Engineer: An aspartate on a helix of Panheteroptera mitochondrial cardiolipin hydrolase meets four residues of our starting nanobody.

The target sequence is MCYKVDCPYRKLRYLLDILDSCEQTLDVCIHLLTSVEIANSIVGAHKRGARVRVICDNEMSTNKGSQVRYIYENGVEVRIPLLNYHMHSKIAIVDGKKVMTGSVNWTVQGMYGNWDNLVVTSQKDIVQDAMDTFNYIWDDPLTSKFL

The nanobody starts as QVQLVESGGGLVQAGGSLRLSCAVSGRTSGIGTMGWFRQAPGKEREFVAGISRSGRTSYVADSAKGRFTISRDNAKNSVYLQMDSLKPEDTALYYCAARVFFFGFYELEESEIDYWGQGTQVTVSS

A model of the two together, with the target as the first chain:
Amino acid sequence: MCYKVDCPYRKLRYLLDILDSCEQTLDVCIHLLTSVEIANSIVGAHKRGARVRVICDNEMSTNKGSQVRYIYENGVEVRIPLLNYHMHSKIAIVDGKKVMTGSVNWTVQGMYGNWDNLVVTSQKDIVQDAMDTFNYIWDDPLTSKFL
Amino acid sequence: QVQLVESGGGLVQAGGSLRLSCAVSGRTSGIGTMGWFRQAPGKEREFVAGISRSGRTSYVADSAKGRFTISRDNAKNSVYLQMDSLKPEDTALYYCAARVFFFGFYELEESEIDYWGQGTQVTVSS
């Protein structure tokens, strides 16, 4: 347990607690995911019966250390936009009611070394914009299934 | 590719109003946040206003807050900047800007922009 105001572990724990709170749906759009803890929270939501959808950057999904294969092999739907999308935002939409986003890569280094703004909000218009954007990319004919 | 074409610039007296338009054409799939930047002579290009894909959330720079309003009409593939209470300091070349993928409520940074228009001149006289 970390008690310091600036402790990097506190921010990882906060992110994990939000993901672990998922009951119904979890929609994740991420550039690079190498954290085993975050991947396990995503898979855990799937195993609890939530609808989990993951959009990952085409180039980063096969990056060394990427957890995308692990998530896919555990039964999570994963899609890769084939258009030249630059997915620099990192986003999770929990139960269609809460959005977590920011510039923080979901890596061990991102959670402990490269702190950017992490925003969590339940504001209706912001959540709806996030859901609309996610679904637009998810349903785009040029967003292919992961293999 | 995506093309952004601005219109509506011109000469106006201080205190007056102008409405800028940005027409979006080409492959619009994946276009998210759009906005306006401006560049006054001898200065760096600066953010003016941005709007999310849905139009539900928008952001206006402090220098223009209360005077400028950004809006979006996705049926017409257009973004608008309504500029009221214009001041000579607002004289600049105004650029339409678009970002390919977006989660919607951040102020835009110049380095994040995927497509730029060619700009439309706004001149505010005393």
């Amino acid at each position: 347990m970390c008690y310091k105001v600036d402790c990097p572990y506190r921010k990882l724990r906060y992110l994990l607690d939000i993901l672990d709170s998922c009951e119904q749906t979890l929609d994740v759009c991420i550039h690079l995911l190498t954290s085993v803890e975050i991947a396990n929270s995503i898979v855990g939501a799937h195993k609890r019966g939530a609808r989990v959808r993951v959009i990952c950057d085409n180039e980063m999904s096969t990056n060394k250390g990427s957890q995308v294969r692990y998530i896919y092999e555990n039964g999570v739907e994963v899609r890769i936009p084939l258009l030249n999308y630059h997915m620099h935002s990192k986003i999770a939409i929990v139960d269609g009611k809460k959005v977590m986003t920011g510039s923080v890569n979901w890596t061990v280094q991102g959670m402990y070394g490269n702190w950017d703004n992490l925003v969590v909000t339940s504001q209706k218009d912001i959540v709806q914009d996030a859901m609309d954007t996610f679904n637009y990319i998810w349903d785009d004919p040029l967003t292919s299934k992961f293999l | 590719q995506v093309q952004l074409v601005e219109s509506g610039g011109g000469l106006v007296q201080a205190g007056g109003s102008l409405r800028l338009s940005c027409a979006v054409s080409g492959r619009t799939s994946g276009i998210g946040t759009m906005g306006w930047f401006r560049q006054a002579p001898g200065k760096e290009r600066e953010f003016v206003a941005g709007i999310s894909r849905s139009g539900r959330t928008s952001y206006v720079a402090d220098s223009a807050k209360g005077r400028f309003t950004i809006s979006r009409d996705n049926a017409k593939n257009s973004v608008y900047l309504q500029m009221d209470s214009l001041k000579p300091e607002d004289t600049a070349l105004y650029y339409c800007a678009a970002r390919v993928f977006f989660f919607g409520f951040y102020e835009l940074e110049e380095s994040e922009i995927d497509y730029w228009g060619q700009g439309t001149q706004v001149t505010v006289s005393s």

Analyst: That is target Asp129, numbering each chain sequentially rather than by an antibody scheme. It hydrogen-bonds to Ser52, Ser54 and Thr57 in the binder's CDR2 and forms a salt bridge with Arg56. None of these binders has been made or assayed; structures and outcomes alike are predictions. Each trial is compared with its parent, the best design so far.

Engineer: Is D114A favourable or unfavourable for binding?

Analyst: Unfavourable, by prediction. Asp114 in CDR3 only grazes target His86, too little to explain why the alanine variant has no reliable pose.

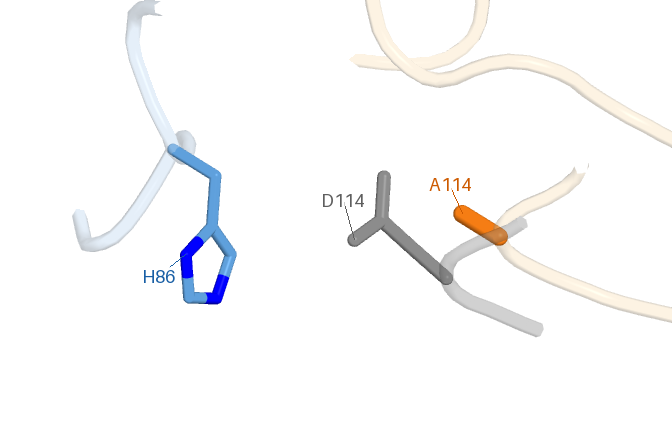
D114A near target His86, with the old side chain gray, the new one orange and target residues blue. Throughout, dashed lines are the polar contacts of just the one model drawn; the text counts only contacts that most of the models share.

Engineer: Should F102W+F105T go into affinity maturation?

Analyst: No; it is predicted to undermine binding. In CDR3, Phe102 brushes target Thr133, while Phe105 rests against target Thr101, Val119 and Ile126. The variant cannot be placed confidently. Threonine may cover that largely nonpolar patch poorly, but either mutation could be responsible.

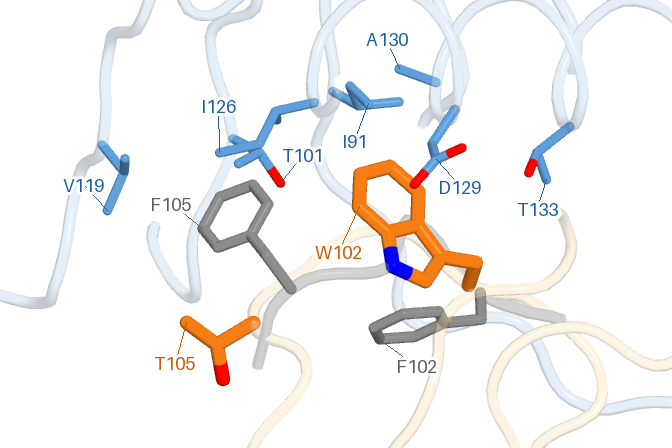
F102W+F105T with target Thr101, Val119, Ile126 and Thr133.

Engineer: Evaluate S52N+F103W: better binder, worse or equivalent?

Analyst: Worse, as modelled. Binder Ser52 bonds to target Asp129, and Phe103 in CDR3 lies against target Ile91 and Ala130. Both replacements are larger and might crowd these sites, though their placement is uncertain.

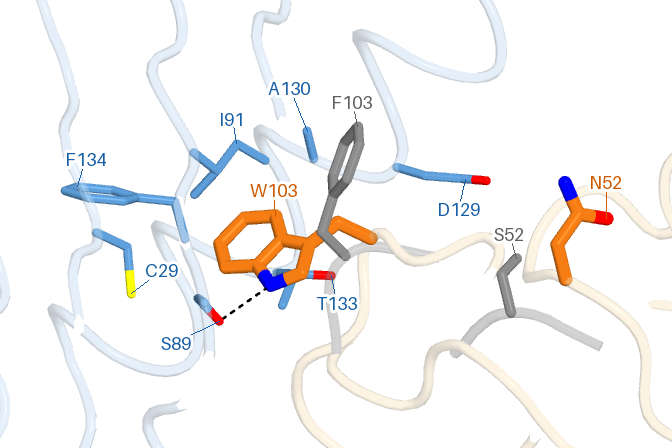
S52N+F103W with target Ile91, Asp129, Ala130 and Phe134.

Engineer: What happens with R56S+F105I?

Analyst: Predicted binding weakens, and no dependable pose emerges. Binder Arg56 lies along target Asp125, Gln128 and Asp129, with salt bridges to Asp129 and Asp132. Serine lacks that reach and charge, but the binder also loses its Phe105 ring, so the effects are entangled.

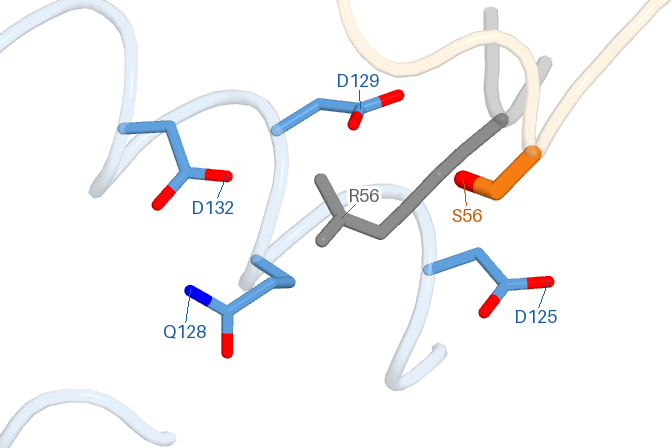
R56S beside target Asp125, Gln128, Asp129 and Asp132.

Engineer: Is T28M+F105V favourable or unfavourable?

Analyst: It is computed to be unfavourable. Thr28 in CDR1 has no lasting target contact, while valine at 105 may be too short to span target Thr101, Val119 and Ile126. With two mutations and an unresolved pose, that remains an inference.

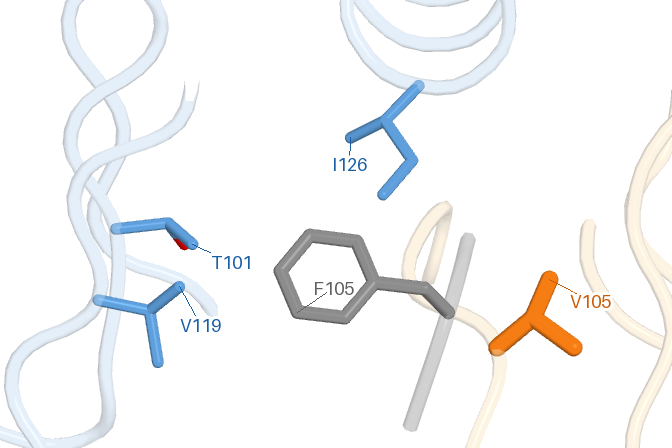
F105V laid onto the earlier design's pose, with target Thr101, Val119 and Ile126.

Engineer: Should S52L be taken forward?

Analyst: No; it is expected to impair binding. Leucine lacks the hydroxyl that binder Ser52 offers target Asp129, which may explain why the variant has no convincing pose.

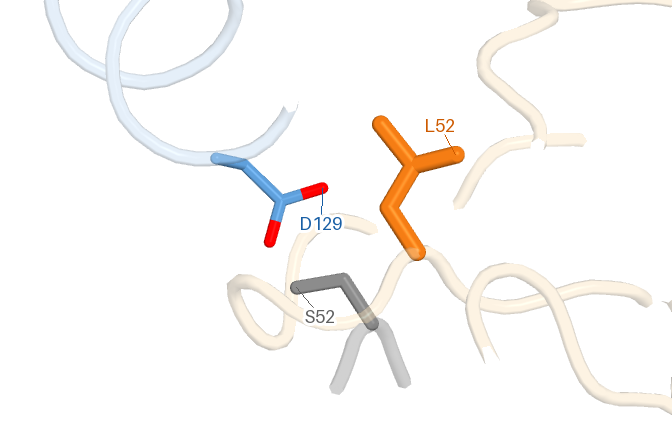
S52L beside target Asp129.

Engineer: Does S52F make a better, worse or equivalent binder?

Analyst: A worse one, by prediction, again without a clear pose. Like leucine, phenylalanine brings nonpolar bulk where target Asp129 seems to prefer a small hydrogen-bond donor.

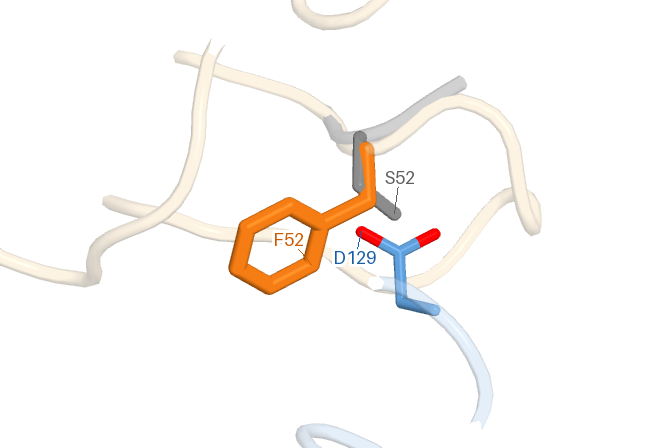
S52F beside target Asp129.

Engineer: What happens if we go with F105I alone?

Analyst: Modelled binding gets weaker. The isoleucine cannot be positioned reliably, but hydrophobicity alone apparently does not replace the ring's broad contact with target Thr101, Val119 and Ile126.

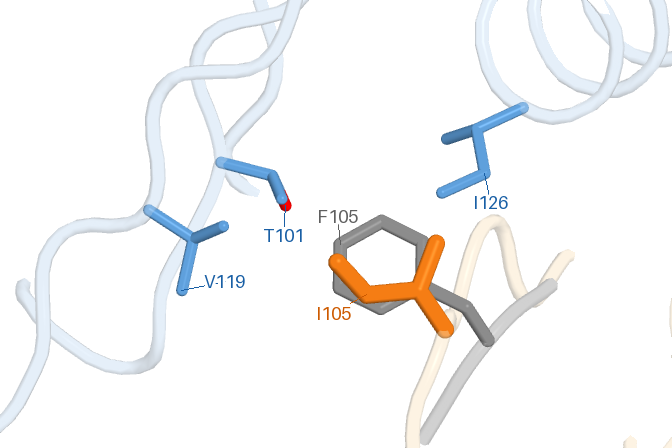
F105I with target Thr101, Val119 and Ile126.

Engineer: Is R53W+T57Q favourable or unfavourable?

Analyst: Unfavourable in the prediction. Binder Arg53 leans on and hydrogen-bonds to target Tyr136, while Thr57 touches target Asp125 and bonds to Asp129. The replacements may disturb this CDR2 arrangement, but their contacts are uncertain and neither is isolated.

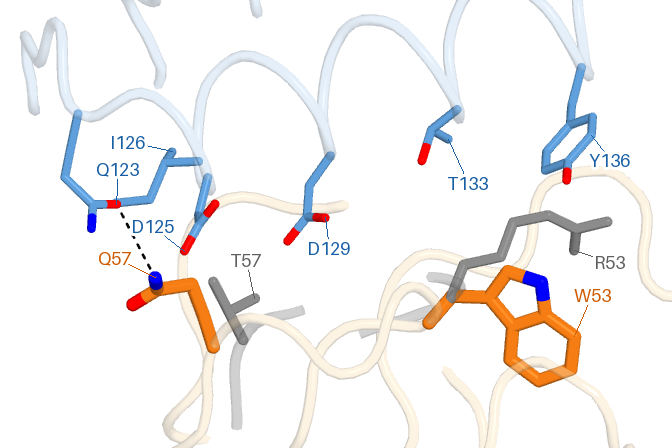
R53W+T57Q with target Asp125, Asp129 and Tyr136.

Engineer: Should S29L+R53L go into affinity maturation?

Analyst: Yes; it is predicted to boost binding and becomes the parent. Ser29 in CDR1 only skims target Tyr136 and Asp140, whereas Leu29 packs against target Leu83 and Asp140. Binder Leu53 gives up the hydrogen bond to target Tyr136 but stays against its ring and adds Thr133. The pose shifts: binder Ser54 meets target Asp132, binder Asn74 meets Tyr136, and binder Arg56 loses its salt bridge to Asp129. Added packing plausibly outweighs the polar losses, though the credit belongs to the pair.

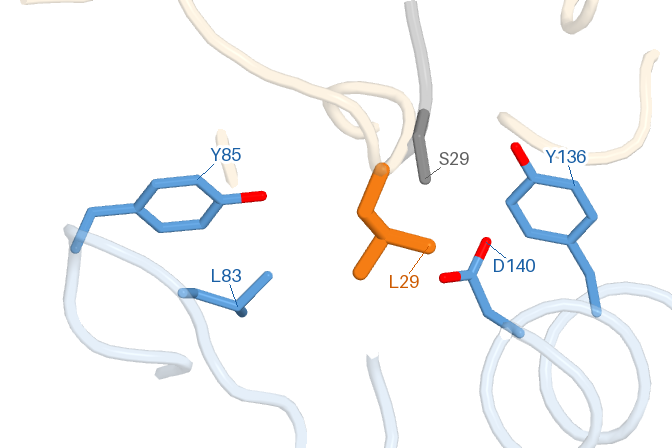
S29L with target Leu83, Tyr85, Tyr136 and Asp140.

Engineer: Evaluate R56T+E112W: better, worse or equivalent?

Analyst: A far worse binder, as computed, with no trustworthy pose. Binder Arg56 lies against target Gln128 and Asp129, and Glu112 in CDR3 hardly reaches target Asn105. Losing a long, positive side chain beside an acidic helix may hurt, as may the tryptophan's bulk.

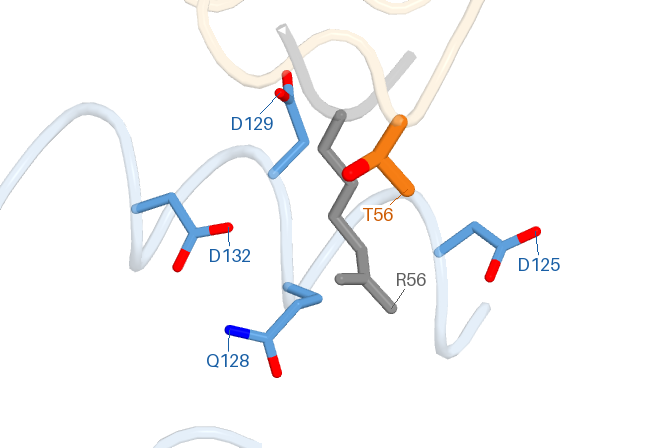
R56T beside target Asp125, Gln128, Asp129 and Asp132.

Engineer: What happens with I31V+T57I?

Analyst: Predicted binding improves, making this the parent. In CDR1, Val31 loses the faint contact that Ile31 has with target Tyr85. Binder Ile57 keeps threonine's packing against target Asp129 and also reaches Ile126. That hydrophobic contact is a plausible reason, though neither mutation appears alone.

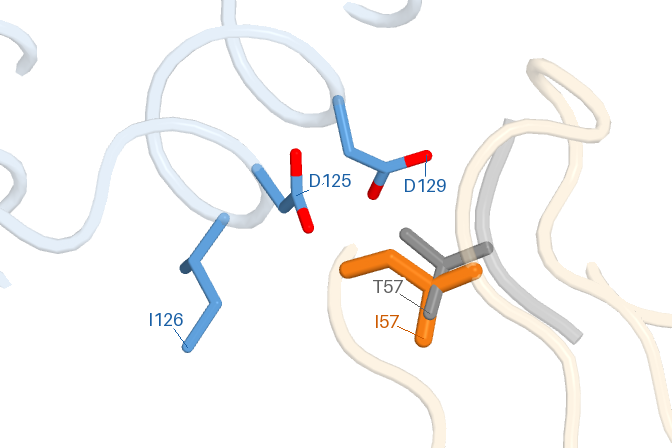
T57I with target Asp125, Ile126 and Asp129.

Engineer: Is R99L+F105W favourable or unfavourable?

Analyst: Unfavourable, as modelled. Neither residue at CDR3 position 99 steadily touches the target. In this parent, Phe105 merely brushes target Asn105 and Trp106; the new tryptophan contacts target Val99, Ile126 and Ala130 and bonds to Asp129. The pose moves, however, and despite other gains, binder Arg27, Ile57 and Phe102 lose contacts with target Leu82, Asp129 and Leu83, respectively. A better-buried side chain need not mean a better interface.

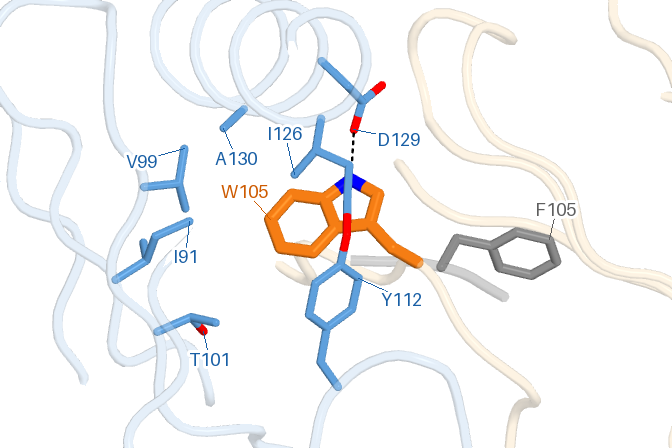
F105W with target Val99, Ile126, Asp129 and Ala130.

Engineer: Should G104L be taken forward?

Analyst: No; it is expected to weaken binding. Gly104 in CDR3 has no stable contact, and leucine reaches target Ile126. Binder Phe101 and Tyr106 gain contacts too, but Phe102 comes away from target Leu83, Met87 and Ile137. The loop may need glycine's small size or flexibility.

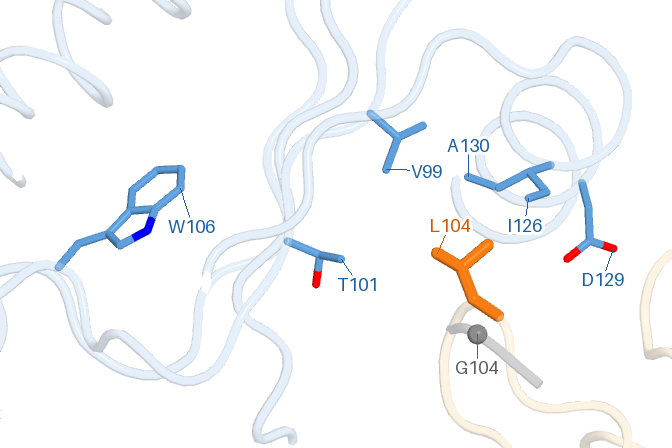
G104L with target Val99, Trp106, Ile126 and Asp129.

Engineer: Is F102H+F105S a better, worse or equivalent binder?

Analyst: Worse, by prediction. Binder Phe102 sits against target Leu83, Met87 and Ile137, and Phe105 grazes target Asn105 and Trp106; neither replacement holds a contact. Gains at binder Leu29 and Phe101 apparently do not compensate.

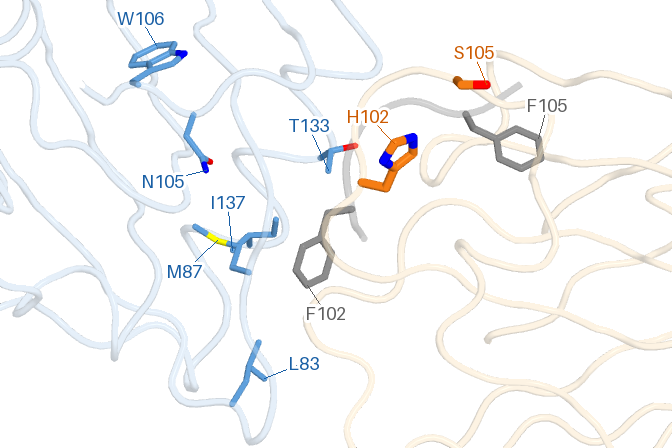
F102H+F105S with target Leu83, Met87, Asn105, Trp106 and Ile137.

Engineer: What happens with S54D+G104P?

Analyst: Computed binding gets much weaker, and the pose is unresolved. Binder Ser54 bonds to target Asp129 and touches Asp132, so aspartate there probably meets charge repulsion. Proline at 104 could also strain CDR3.

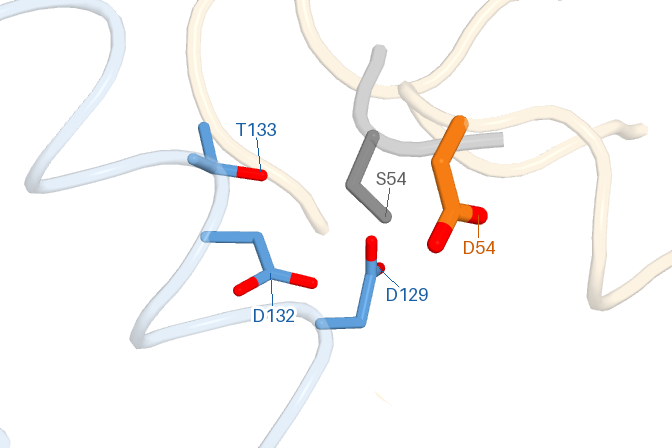
S54D beside target Asp129, Asp132 and Thr133.

Engineer: Is F102H alone favourable or unfavourable?

Analyst: Favourable in the prediction, so it becomes the parent. Binder His102 gives up the packing against target Leu83, Met87 and Ile137 and only skims Thr133, so its own contacts do not explain the gain. The shifted pose might: the backbones of binder Gly30 and Ser54 bond to target Tyr136 and Asp129, respectively, and binder Phe101 reaches target Pro81, although binder Arg27 loses its bond to target Leu82. This also points to F105S as the liability in the earlier pair.

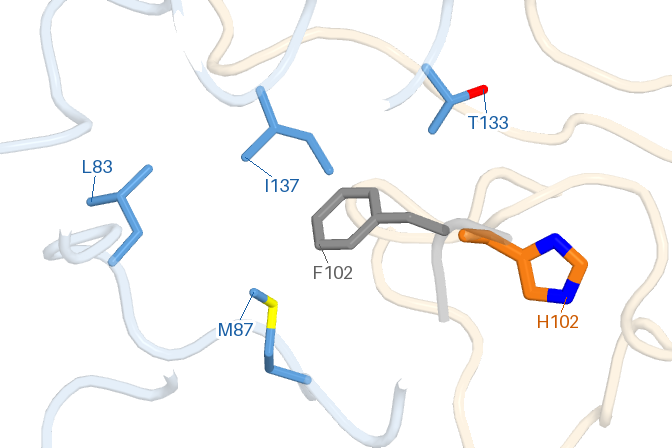
F102H with target Leu83, Met87, Thr133 and Ile137.

Engineer: Should T33A+S111D go into affinity maturation?

Analyst: No; it is predicted to undermine binding severely. Neither position 33 in CDR1 nor 111 in CDR3 steadily contacts the target, before or after, so the cause seems indirect. Some contacts appear elsewhere, but binder Gly30 loses its bond to target Tyr136, and binder Ser54 and Tyr106 lose packing against target Asp129 and Ile91, respectively.

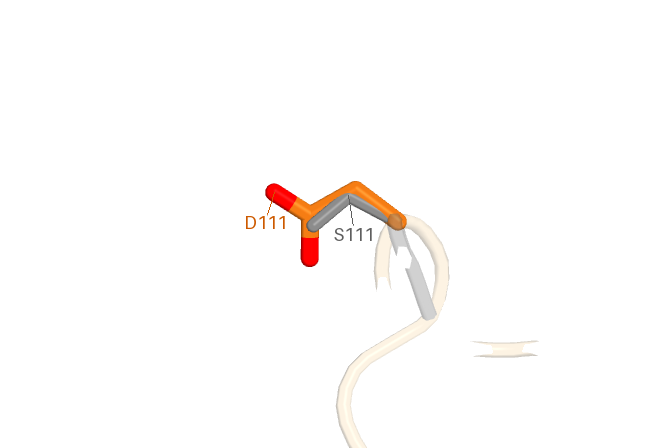
S111D with the old binder laid onto the new pose and no target residue close enough to draw.

Engineer: Which design comes out best overall?

Analyst: The one carrying S29L+I31V+R53L+T57I+F102H. It is predicted to bind far better than the start, with moderate confidence in its interface.

Its sequence is QVQLVESGGGLVQAGGSLRLSCAVSGRTLGVGTMGWFRQAPGKEREFVAGISLSGRISYVADSAKGRFTISRDNAKNSVYLQMDSLKPEDTALYYCAARVFHFGFYELEESEIDYWGQGTQVTVSS

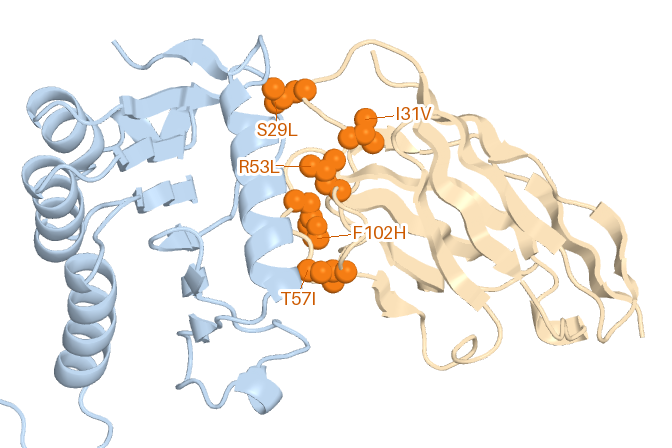
The whole final complex, with the target pale blue, the binder pale orange and side chains that differ from the start as orange spheres.

Engineer: What does this target want from a binder?

Analyst: Along the target's acidic helix, the predictions favour small hydrogen-bond donors at binder positions 52 and 54 facing Asp129, and a long, positive Arg56 pairing with Asp125 and Asp132. Aliphatic side chains flank them: binder Leu53 on target Tyr136, and binder Ile57 on target Ile126.

In CDR3 they favour aromatics. Phe101 covers target Pro81, Tyr85, Met87 and Ile137; Phe103 fits among target Ile91, Ala130 and Phe134; Phe105 meets target Val99, Thr101 and Ile126; and Tyr106 bonds to target Thr101 and the Lys90 backbone. Histidine is preferred to phenylalanine at binder position 102, and glycine suits 104, where its backbone bonds to target Asp129.

The predictions argue against nonpolar bulk at binder position 52, leucine at 104 and replacing Phe105. From paired mutations only, they also caution against shortening Arg56, placing a negative charge at 54, and assuming that residues outside the interface can change freely.